# A helical minibinder against an R3H domain-containing protein

The target was an R3H domain-containing protein from Actinomycetota.

Target sequence: MSEEKELEQQGEIAADFIEEFLDVADLDGDLEIEFKKERVYISVQSDAKSNLGKISDPDTVEAVQELARLAVQAKTGEMSRLILDIGGSRQAKTDKLKQLVERTIEKLEESDSEQHLKPMTSYDRKQVHDMVSEAGFVSESEGQGRDRHIVVRKP

Starting binder: SDDDEDAALRVARKALRILIELLPGAIEFIERVLKELSSDPEEVEEEVEDLKEAAAEVARRRQ

This is the structural model for those sequences.
Amino acid sequence: MSEEKELEQQGEIAADFIEEFLDVADLDGDLEIEFKKERVYISVQSDAKSNLGKISDPDTVEAVQELARLAVQAKTGEMSRLILDIGGSRQAKTDKLKQLVERTIEKLEESDSEQHLKPMTSYDRKQVHDMVSEAGFVSESEGQGRDRHIVVRKP
Amino acid sequence: SDDDEDAALRVARKALRILIELLPGAIEFIERVLKELSSDPEEVEEEVEDLKEAAAEVARRRQ
């Protein structure tokens, strides 16, 4: 089976899982599925903002994402790299990261010391690196595993 | 392998405990997910019983 066919199968299984989850939870949502390189992206949106708010918290979305990934693995035998967004949860996280970077740069400009951020995931670190670079500053990842974090420095 | 299955079950248990607090009525869905992930029916039965008690406690608080 080609890599494209495998990714499409993963997307179908993940979408079916998420639709069943929404039905059981009595939540309305429209799924949008996108395939980029080696990842499936699923976004759940609703015209009414009310009920998706119950599960749009990033920790809850991560839990649903992990279960969907496991459902794919159980049926295909392959690990899925699914990225799930529910009710704008990814955008809300991005907004929080932007605020963190802005505060970090303010502290950096007030002192001679480099700034160490709390550990975060590799995907979030990539977004922070991009934000820091766009602001004209320098960043590097330091540490290992769960301790891996970003250090921000003046150019 | 057995190590891969154990790791998957650990991740699933953590995620399902988060979800049972929000959606206690989803226990039948959660049981099906666990059965798909485990080849050991006694482990599934034990986890399902633990999750049913958590769901019952949430339901009592809502009454």

All structures and binding outcomes described here were predicted by a model, not measured.

## The first helix and adjoining loop

The first mutant changed the binder's Val11 to Arg and Leu16 to Ala. Val11 had rested against the target's Glu66 and Leu70, and Leu16 against its Leu67. The mutant was more likely to bind, by the model, and became the running best. Arg11 formed a salt bridge with Glu66, Ala16 made no lasting contact, and binder Leu23 gained target Ile55. The charge pair was a plausible cause, though neither change was tested alone.

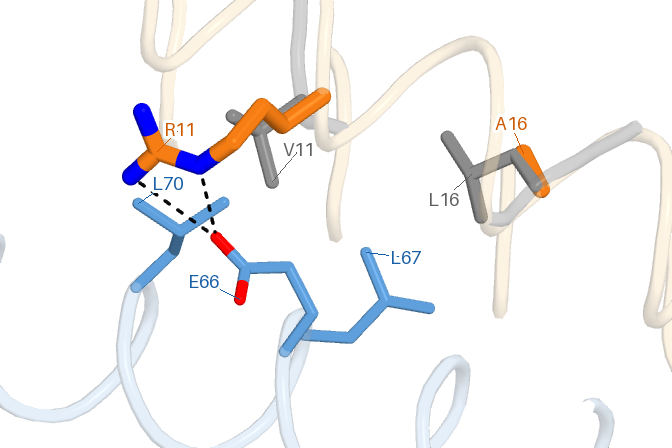
Val11 to Arg and Leu16 to Ala by target Glu66, Leu67 and Leu70, with old side chains gray, new ones orange and target residues blue. Dashes in these pictures mark polar contacts in a single prediction; only those that persist from model to model count as bonds in the text.

Binder Leu22, which lay against target Thr60, was then changed to Ile. This scored above the running best and was kept. Ile22 only grazed the target's Lys54, Ile55 and Thr60, so the contacts did not explain the gain.

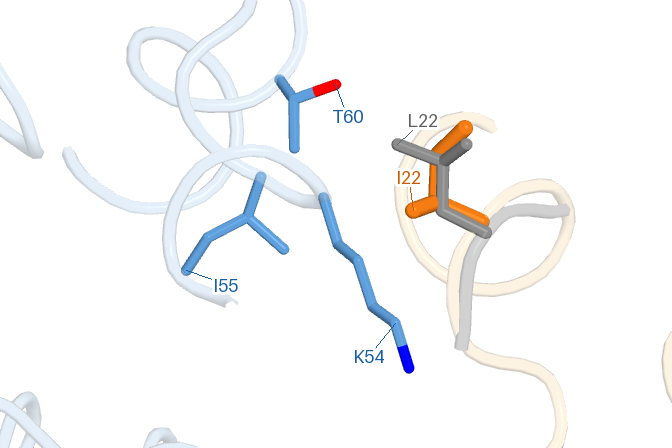
Leu22 to Ile, with target Lys54, Ile55 and Thr60.

Next came Leu19 to Arg, where the binder's leucine had nestled among target Phe21, Ala63 and Val64. Binding became far less likely, by the model, and the mutant was dropped. No reliable complex emerged, probably because this nonpolar hollow could not accommodate a long, charged side chain.

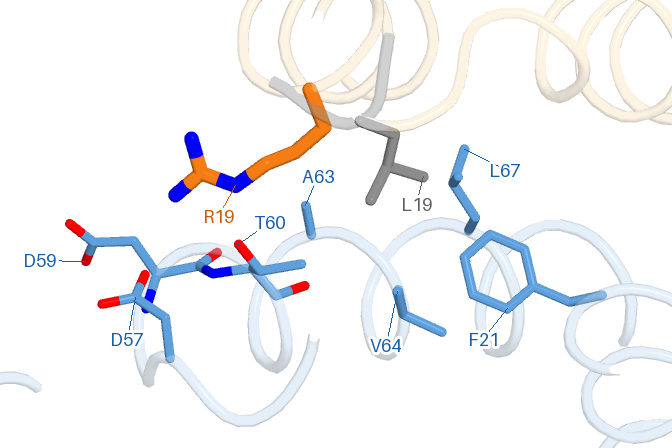
Leu19 to Arg, with target residues including Phe21, Ala63 and Val64.

Ala12 to Val was paired with Leu23 to Val. Ala12 had skimmed the target's Leu67 and Leu70, while Leu23, in the binder's loop, met target Phe21, Ala25 and Ile55. The pair scored far below the running best. Val12 pressed more firmly on both leucines, but Val23 fell short of Ile55, and binder Phe29 lost target Val24. Crowding at position 12 or lost reach at 23 could have been responsible.

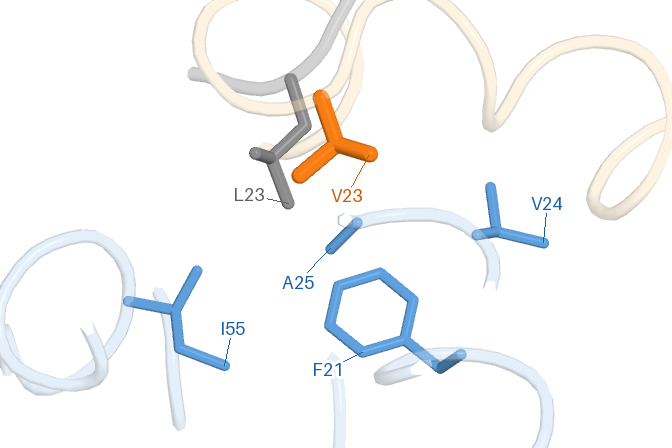
Leu23 to Val, with target Phe21, Val24, Ala25 and Ile55.

Another mutant combined Ala15 to Leu with Ile22 to Pro. Ala15 had sat against target Ala63 and Leu67, and Ile22 had brushed Lys54, Ile55 and Thr60. By the model, it was much less likely to bind. Leu15 reached target Glu66, while binder Arg11 lost its salt bridge there and lay near the target's like-charged Arg146. The leucine may have displaced Arg11, and proline may also have distorted the helix end.

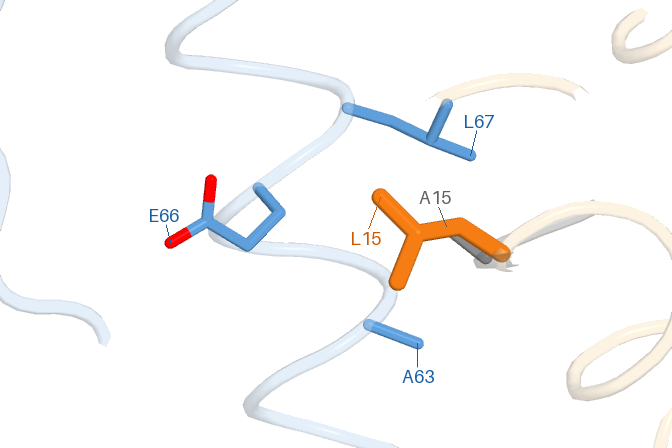
Ala15 to Leu, with target Ala63, Glu66 and Leu67.

## Both helices along the nonpolar face

In the binder's second helix, Phe29 was changed to His and Glu31 to Ala. Phe29 had covered target Phe17, Glu20, Phe21 and Val24, whereas Glu31 had no consistent partner. The result scored well below the running best, with no dependable placement on the target. A smaller, more polar ring probably suited this greasy patch poorly, although a role for Ala31 could not be excluded.

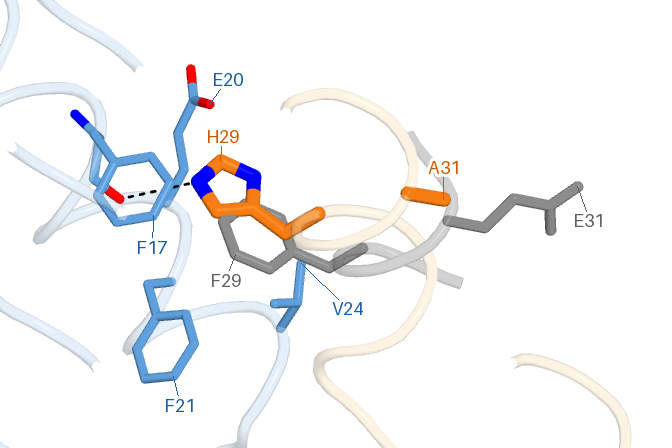
Phe29 to His and Glu31 to Ala, with target Phe17, Glu20, Phe21 and Val24.

Ala12 to Asp and Leu19 to Phe altered binder residues that had, respectively, skimmed target Leu67 and Leu70 and contacted Phe21, Ala63 and Val64. This mutant was far less likely to bind, by the model, and its position was uncertain. Either a charge beside the leucines or a rigid ring in the hollow might have spoiled the fit.

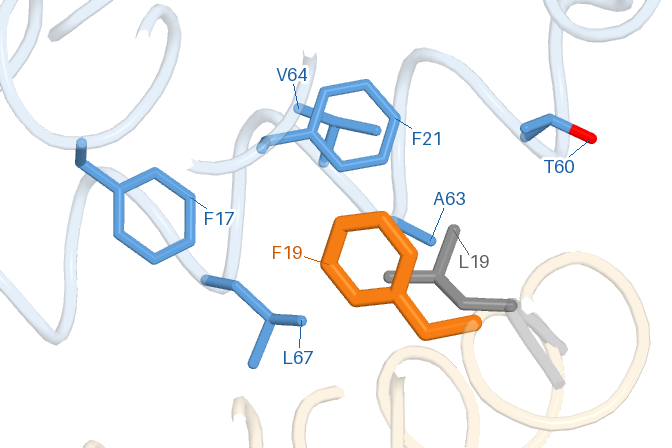
Leu19 to Phe, with target residues including Phe21, Ala63 and Val64.

Ile18 to Met accompanied Phe29 to Asp. The isoleucine had touched target Ala63, and the phenylalanine the patch around target Phe17 and Phe21. The mutant fell far below the running best, and the model could not settle on a complex. Aspartate removed the ring and would have brought negative charge near target Glu20, making it the likelier culprit, though Met18 was not assessed separately.

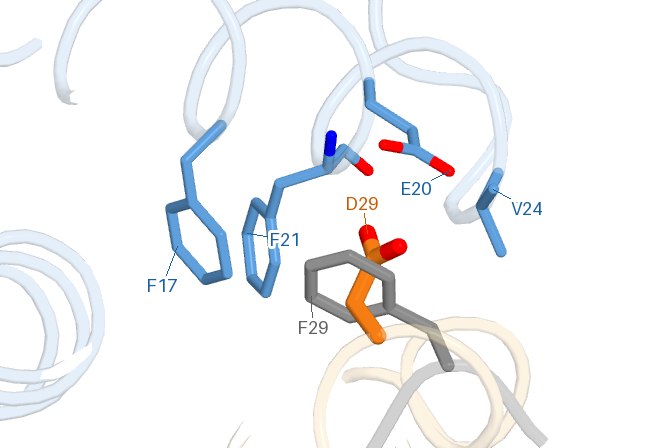
Phe29 to Asp, with target Phe17, Glu20, Phe21 and Val24.

Ile22 to Val was tried with Val33 to Ile. Ile22 had lightly met target Lys54, Ile55 and Thr60, and Val33 had leaned on target Phe17. The mutant scored about level with the running best and was not adopted. Both new residues kept the same partners, suggesting tolerance for exchanges between these similar branched side chains.

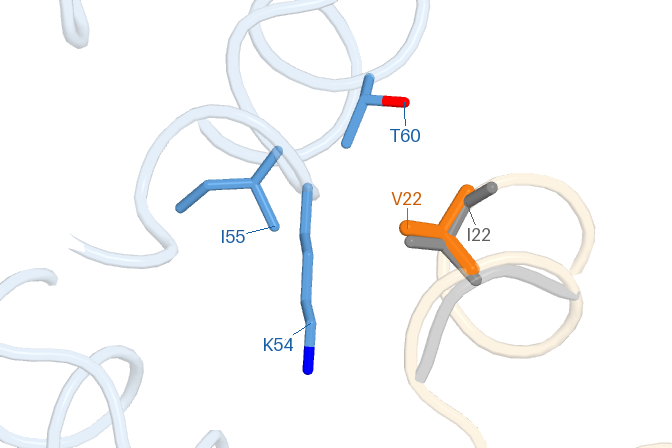
Ile22 to Val, with target Lys54, Ile55 and Thr60.

The following changes were Ala8 to Met and Phe29 to Trp. Ala8 had just reached target Leu70, while Phe29 lay over Phe17, Glu20, Phe21 and Val24. Binding was more likely, by the model, and both changes were carried forward. Met8 extended across target Leu70 and Ala74, and Trp29 covered Phe17, Phe21 and Val24. Either or both may have helped by burying more nonpolar surface.

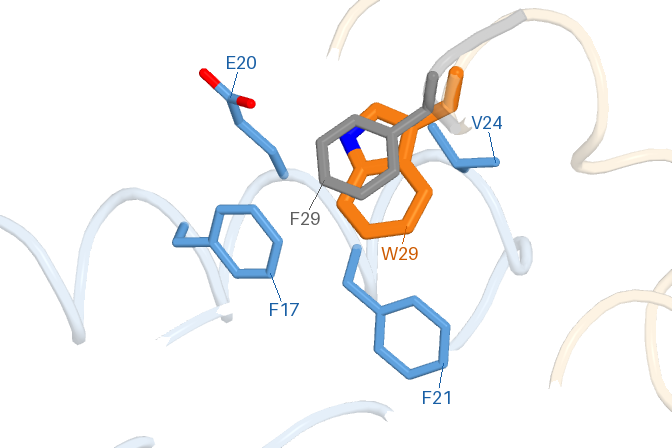
Phe29 to Trp, with target Phe17, Glu20, Phe21 and Val24.

Met8 to Leu was then joined with Leu19 to Gln. Met8 had contacted target Leu70 and Ala74, and Leu19 target Ala63 and Val64. This scored far below the new running best and yielded no trustworthy arrangement. Burying a polar amide at position 19 was plausibly costly, though the shorter reach of Leu8 may have contributed.

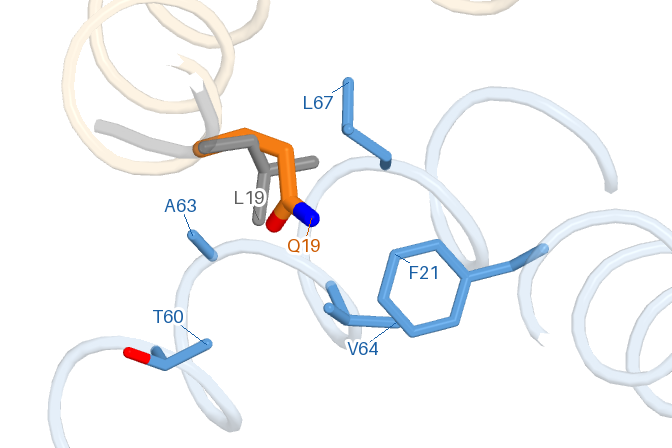
Leu19 to Gln, with target residues including Phe21, Ala63 and Val64.

Ala12 to Ile and Leu37 to Arg involved both binder helices. Ala12 had grazed target Leu67 and Leu70, and Leu37 had rested on Leu70. By the model, the mutant was much less likely to bind. Ile12 met Leu70, while Arg37 stretched across Leu70, Ala71 and Ala74 toward the target's positive Lys75. Binder Arg11 lost Leu70. Charge repulsion or crowding could have outweighed the added contact.

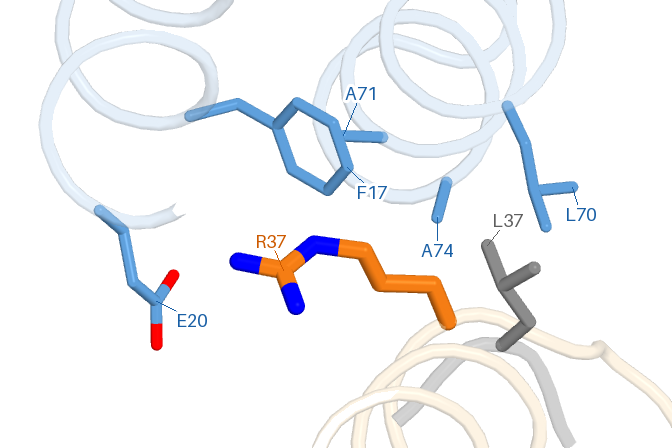
Leu37 to Arg, with target residues including Leu70, Ala71 and Ala74.

## Side chains around the core

The binder's Leu23, then touching target Phe21, Ala25 and Lys54, was changed to Gly. The mutant scored far below the running best. Gly23 held no steady contact, so the loop apparently needed a substantial nonpolar side chain here, consistent with the earlier valine mutant. Glycine may also have loosened the backbone.

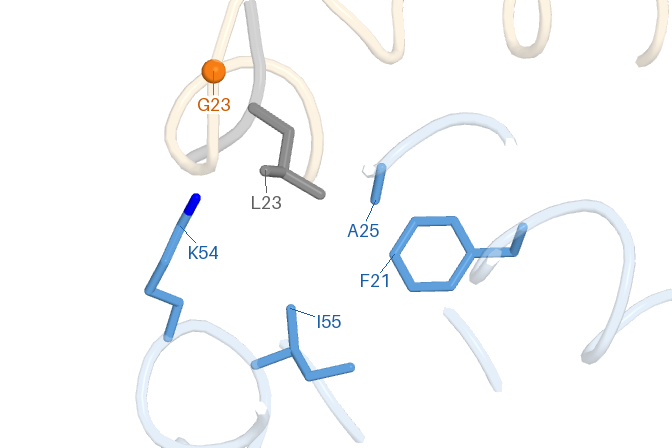
Leu23 to Gly, with target Phe21, Ala25, Lys54 and Ile55.

Val33 to Ala changed the binder residue leaning on target Phe17. Binding became far less likely, by the model. Ala33 still touched Phe17, so the contacts alone did not account for the drop. Since isoleucine had been tolerated, alanine perhaps left too much empty space.

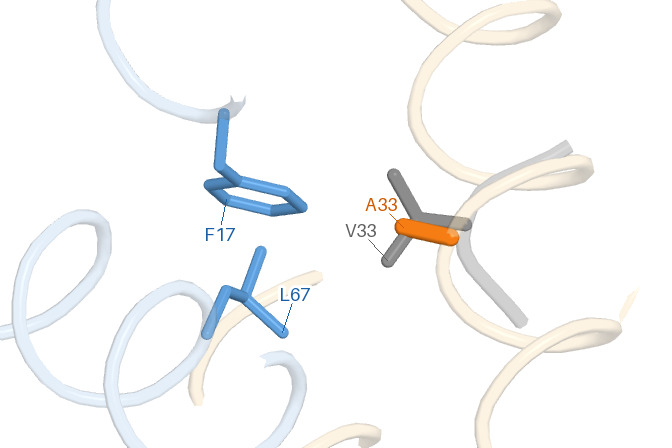
Val33 to Ala, with target Phe17 and Leu67.

Binder Arg11, which lay along target Glu66 and Leu70 and formed a salt bridge with the former, was changed to Asn. This scored well below the running best. Asn11 still touched Glu66 but lost both the bridge and Leu70, suggesting that arginine's charge and length mattered.

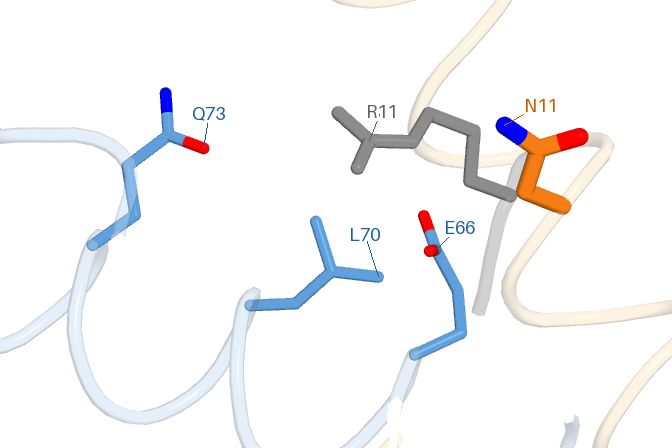
Arg11 to Asn, with target Glu66, Leu70 and Gln73.

Leu19 to Met came with Leu37 to Phe. These binder leucines had met target Ala63 and Val64, and target Leu70, respectively. The combination was far less likely to bind, by the model. Met19 added target Phe21, and Phe37 spread over Phe17, Leu70, Ala71, Ala74 and Lys75, while binder Arg11 lost Leu70 and Ala15 lost Glu66. The wider contact did not explain the decline, although the replacements may have shifted the first helix.

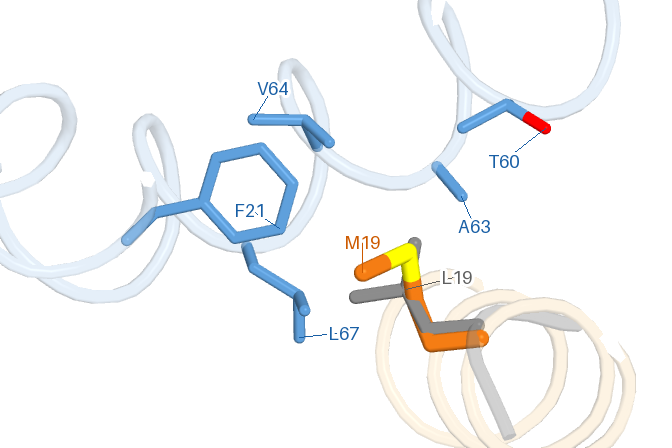
Leu19 to Met, with target residues including Phe21, Ala63 and Val64.

## The loop and its flanking helices

Asp6 to Arg was combined with Ala26 to Leu. Asp6 had no regular target partner, and Ala26, in the binder's loop, only brushed target Val24. The mutant scored above the running best and replaced it. Arg6 likewise made no steady contact, but Leu26 settled onto target Phe21, Val24 and Ala25, as binder Leu23 gave up Ala25. Fuller coverage of this nonpolar patch seemed the likelier cause, though an indirect effect of Arg6 remained possible.

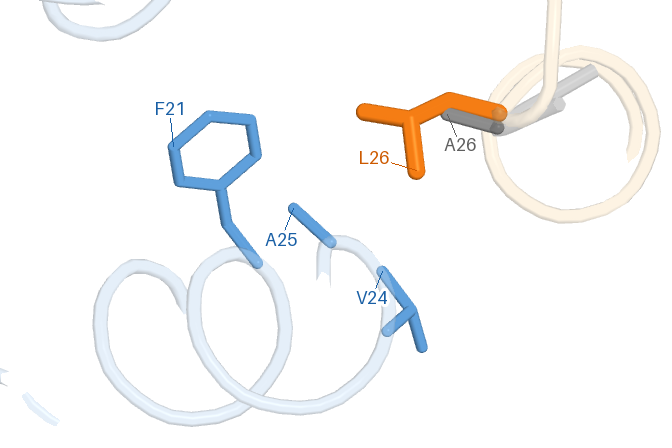
Ala26 to Leu, with target Phe21, Val24 and Ala25.

Ala15 to Gln was paired with Trp29 to Gly. Ala15 had fitted against target Ala63, Glu66 and Leu67, and Trp29 over Phe17, Glu20, Phe21 and Val24. By the model, binding was much less likely, and no credible complex formed. Glycine stripped away the aromatic anchor, and glutamine may have crowded a tight site.

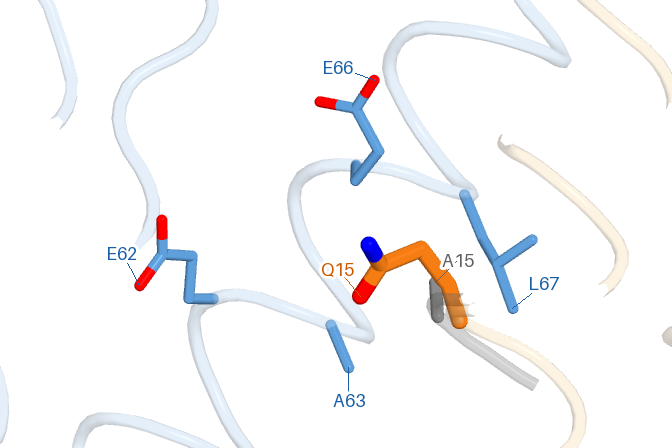
Ala15 to Gln, with target Glu62, Ala63, Glu66 and Leu67.

## What the target favored

The best design overall carried Asp6 to Arg, Ala8 to Met, Val11 to Arg, Leu16 to Ala, Leu22 to Ile, Ala26 to Leu and Phe29 to Trp. It scored far above the starting binder, with a confidently predicted interface.

Final binder: SDDDERAMLRRARKAARILIEILPGLIEWIERVLKELSSDPEEVEEEVEDLKEAAAEVARRRQ

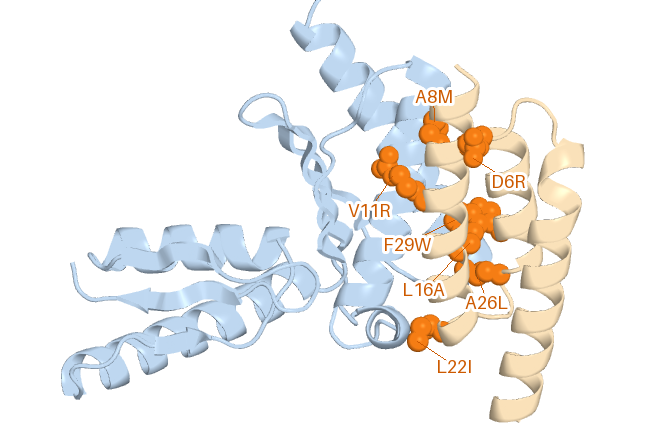
The final complex, with the target pale blue, the binder pale orange and side chains that differ from the start as orange spheres.

The predictions favored a closely fitted nonpolar core. Around the target's Phe17, Phe21, Val24 and Ala25, this meant a large aromatic residue at binder position 29, leucines at 23 and 26, and valine or isoleucine at 33. Along the target helix from Ala63 to Ala74, it meant leucines at binder positions 19 and 37 and small alanines at 12 and 15, supported by Met8 and Ile18. Isoleucine or valine suited position 22. At the edges, binder Arg11 paired with target Glu66, and binder Arg32, which was never varied, with Glu20.

The predictions argued against polar or charged residues in the core, against shrinking positions 11, 23, 29 or 33, and against added bulk at 12, 15, 19 or 37, although much of this evidence came from paired changes. Extra contact accompanied gains at positions 8 and 26, where alanine had scarcely reached the target, but was no guarantee of better predicted binding elsewhere.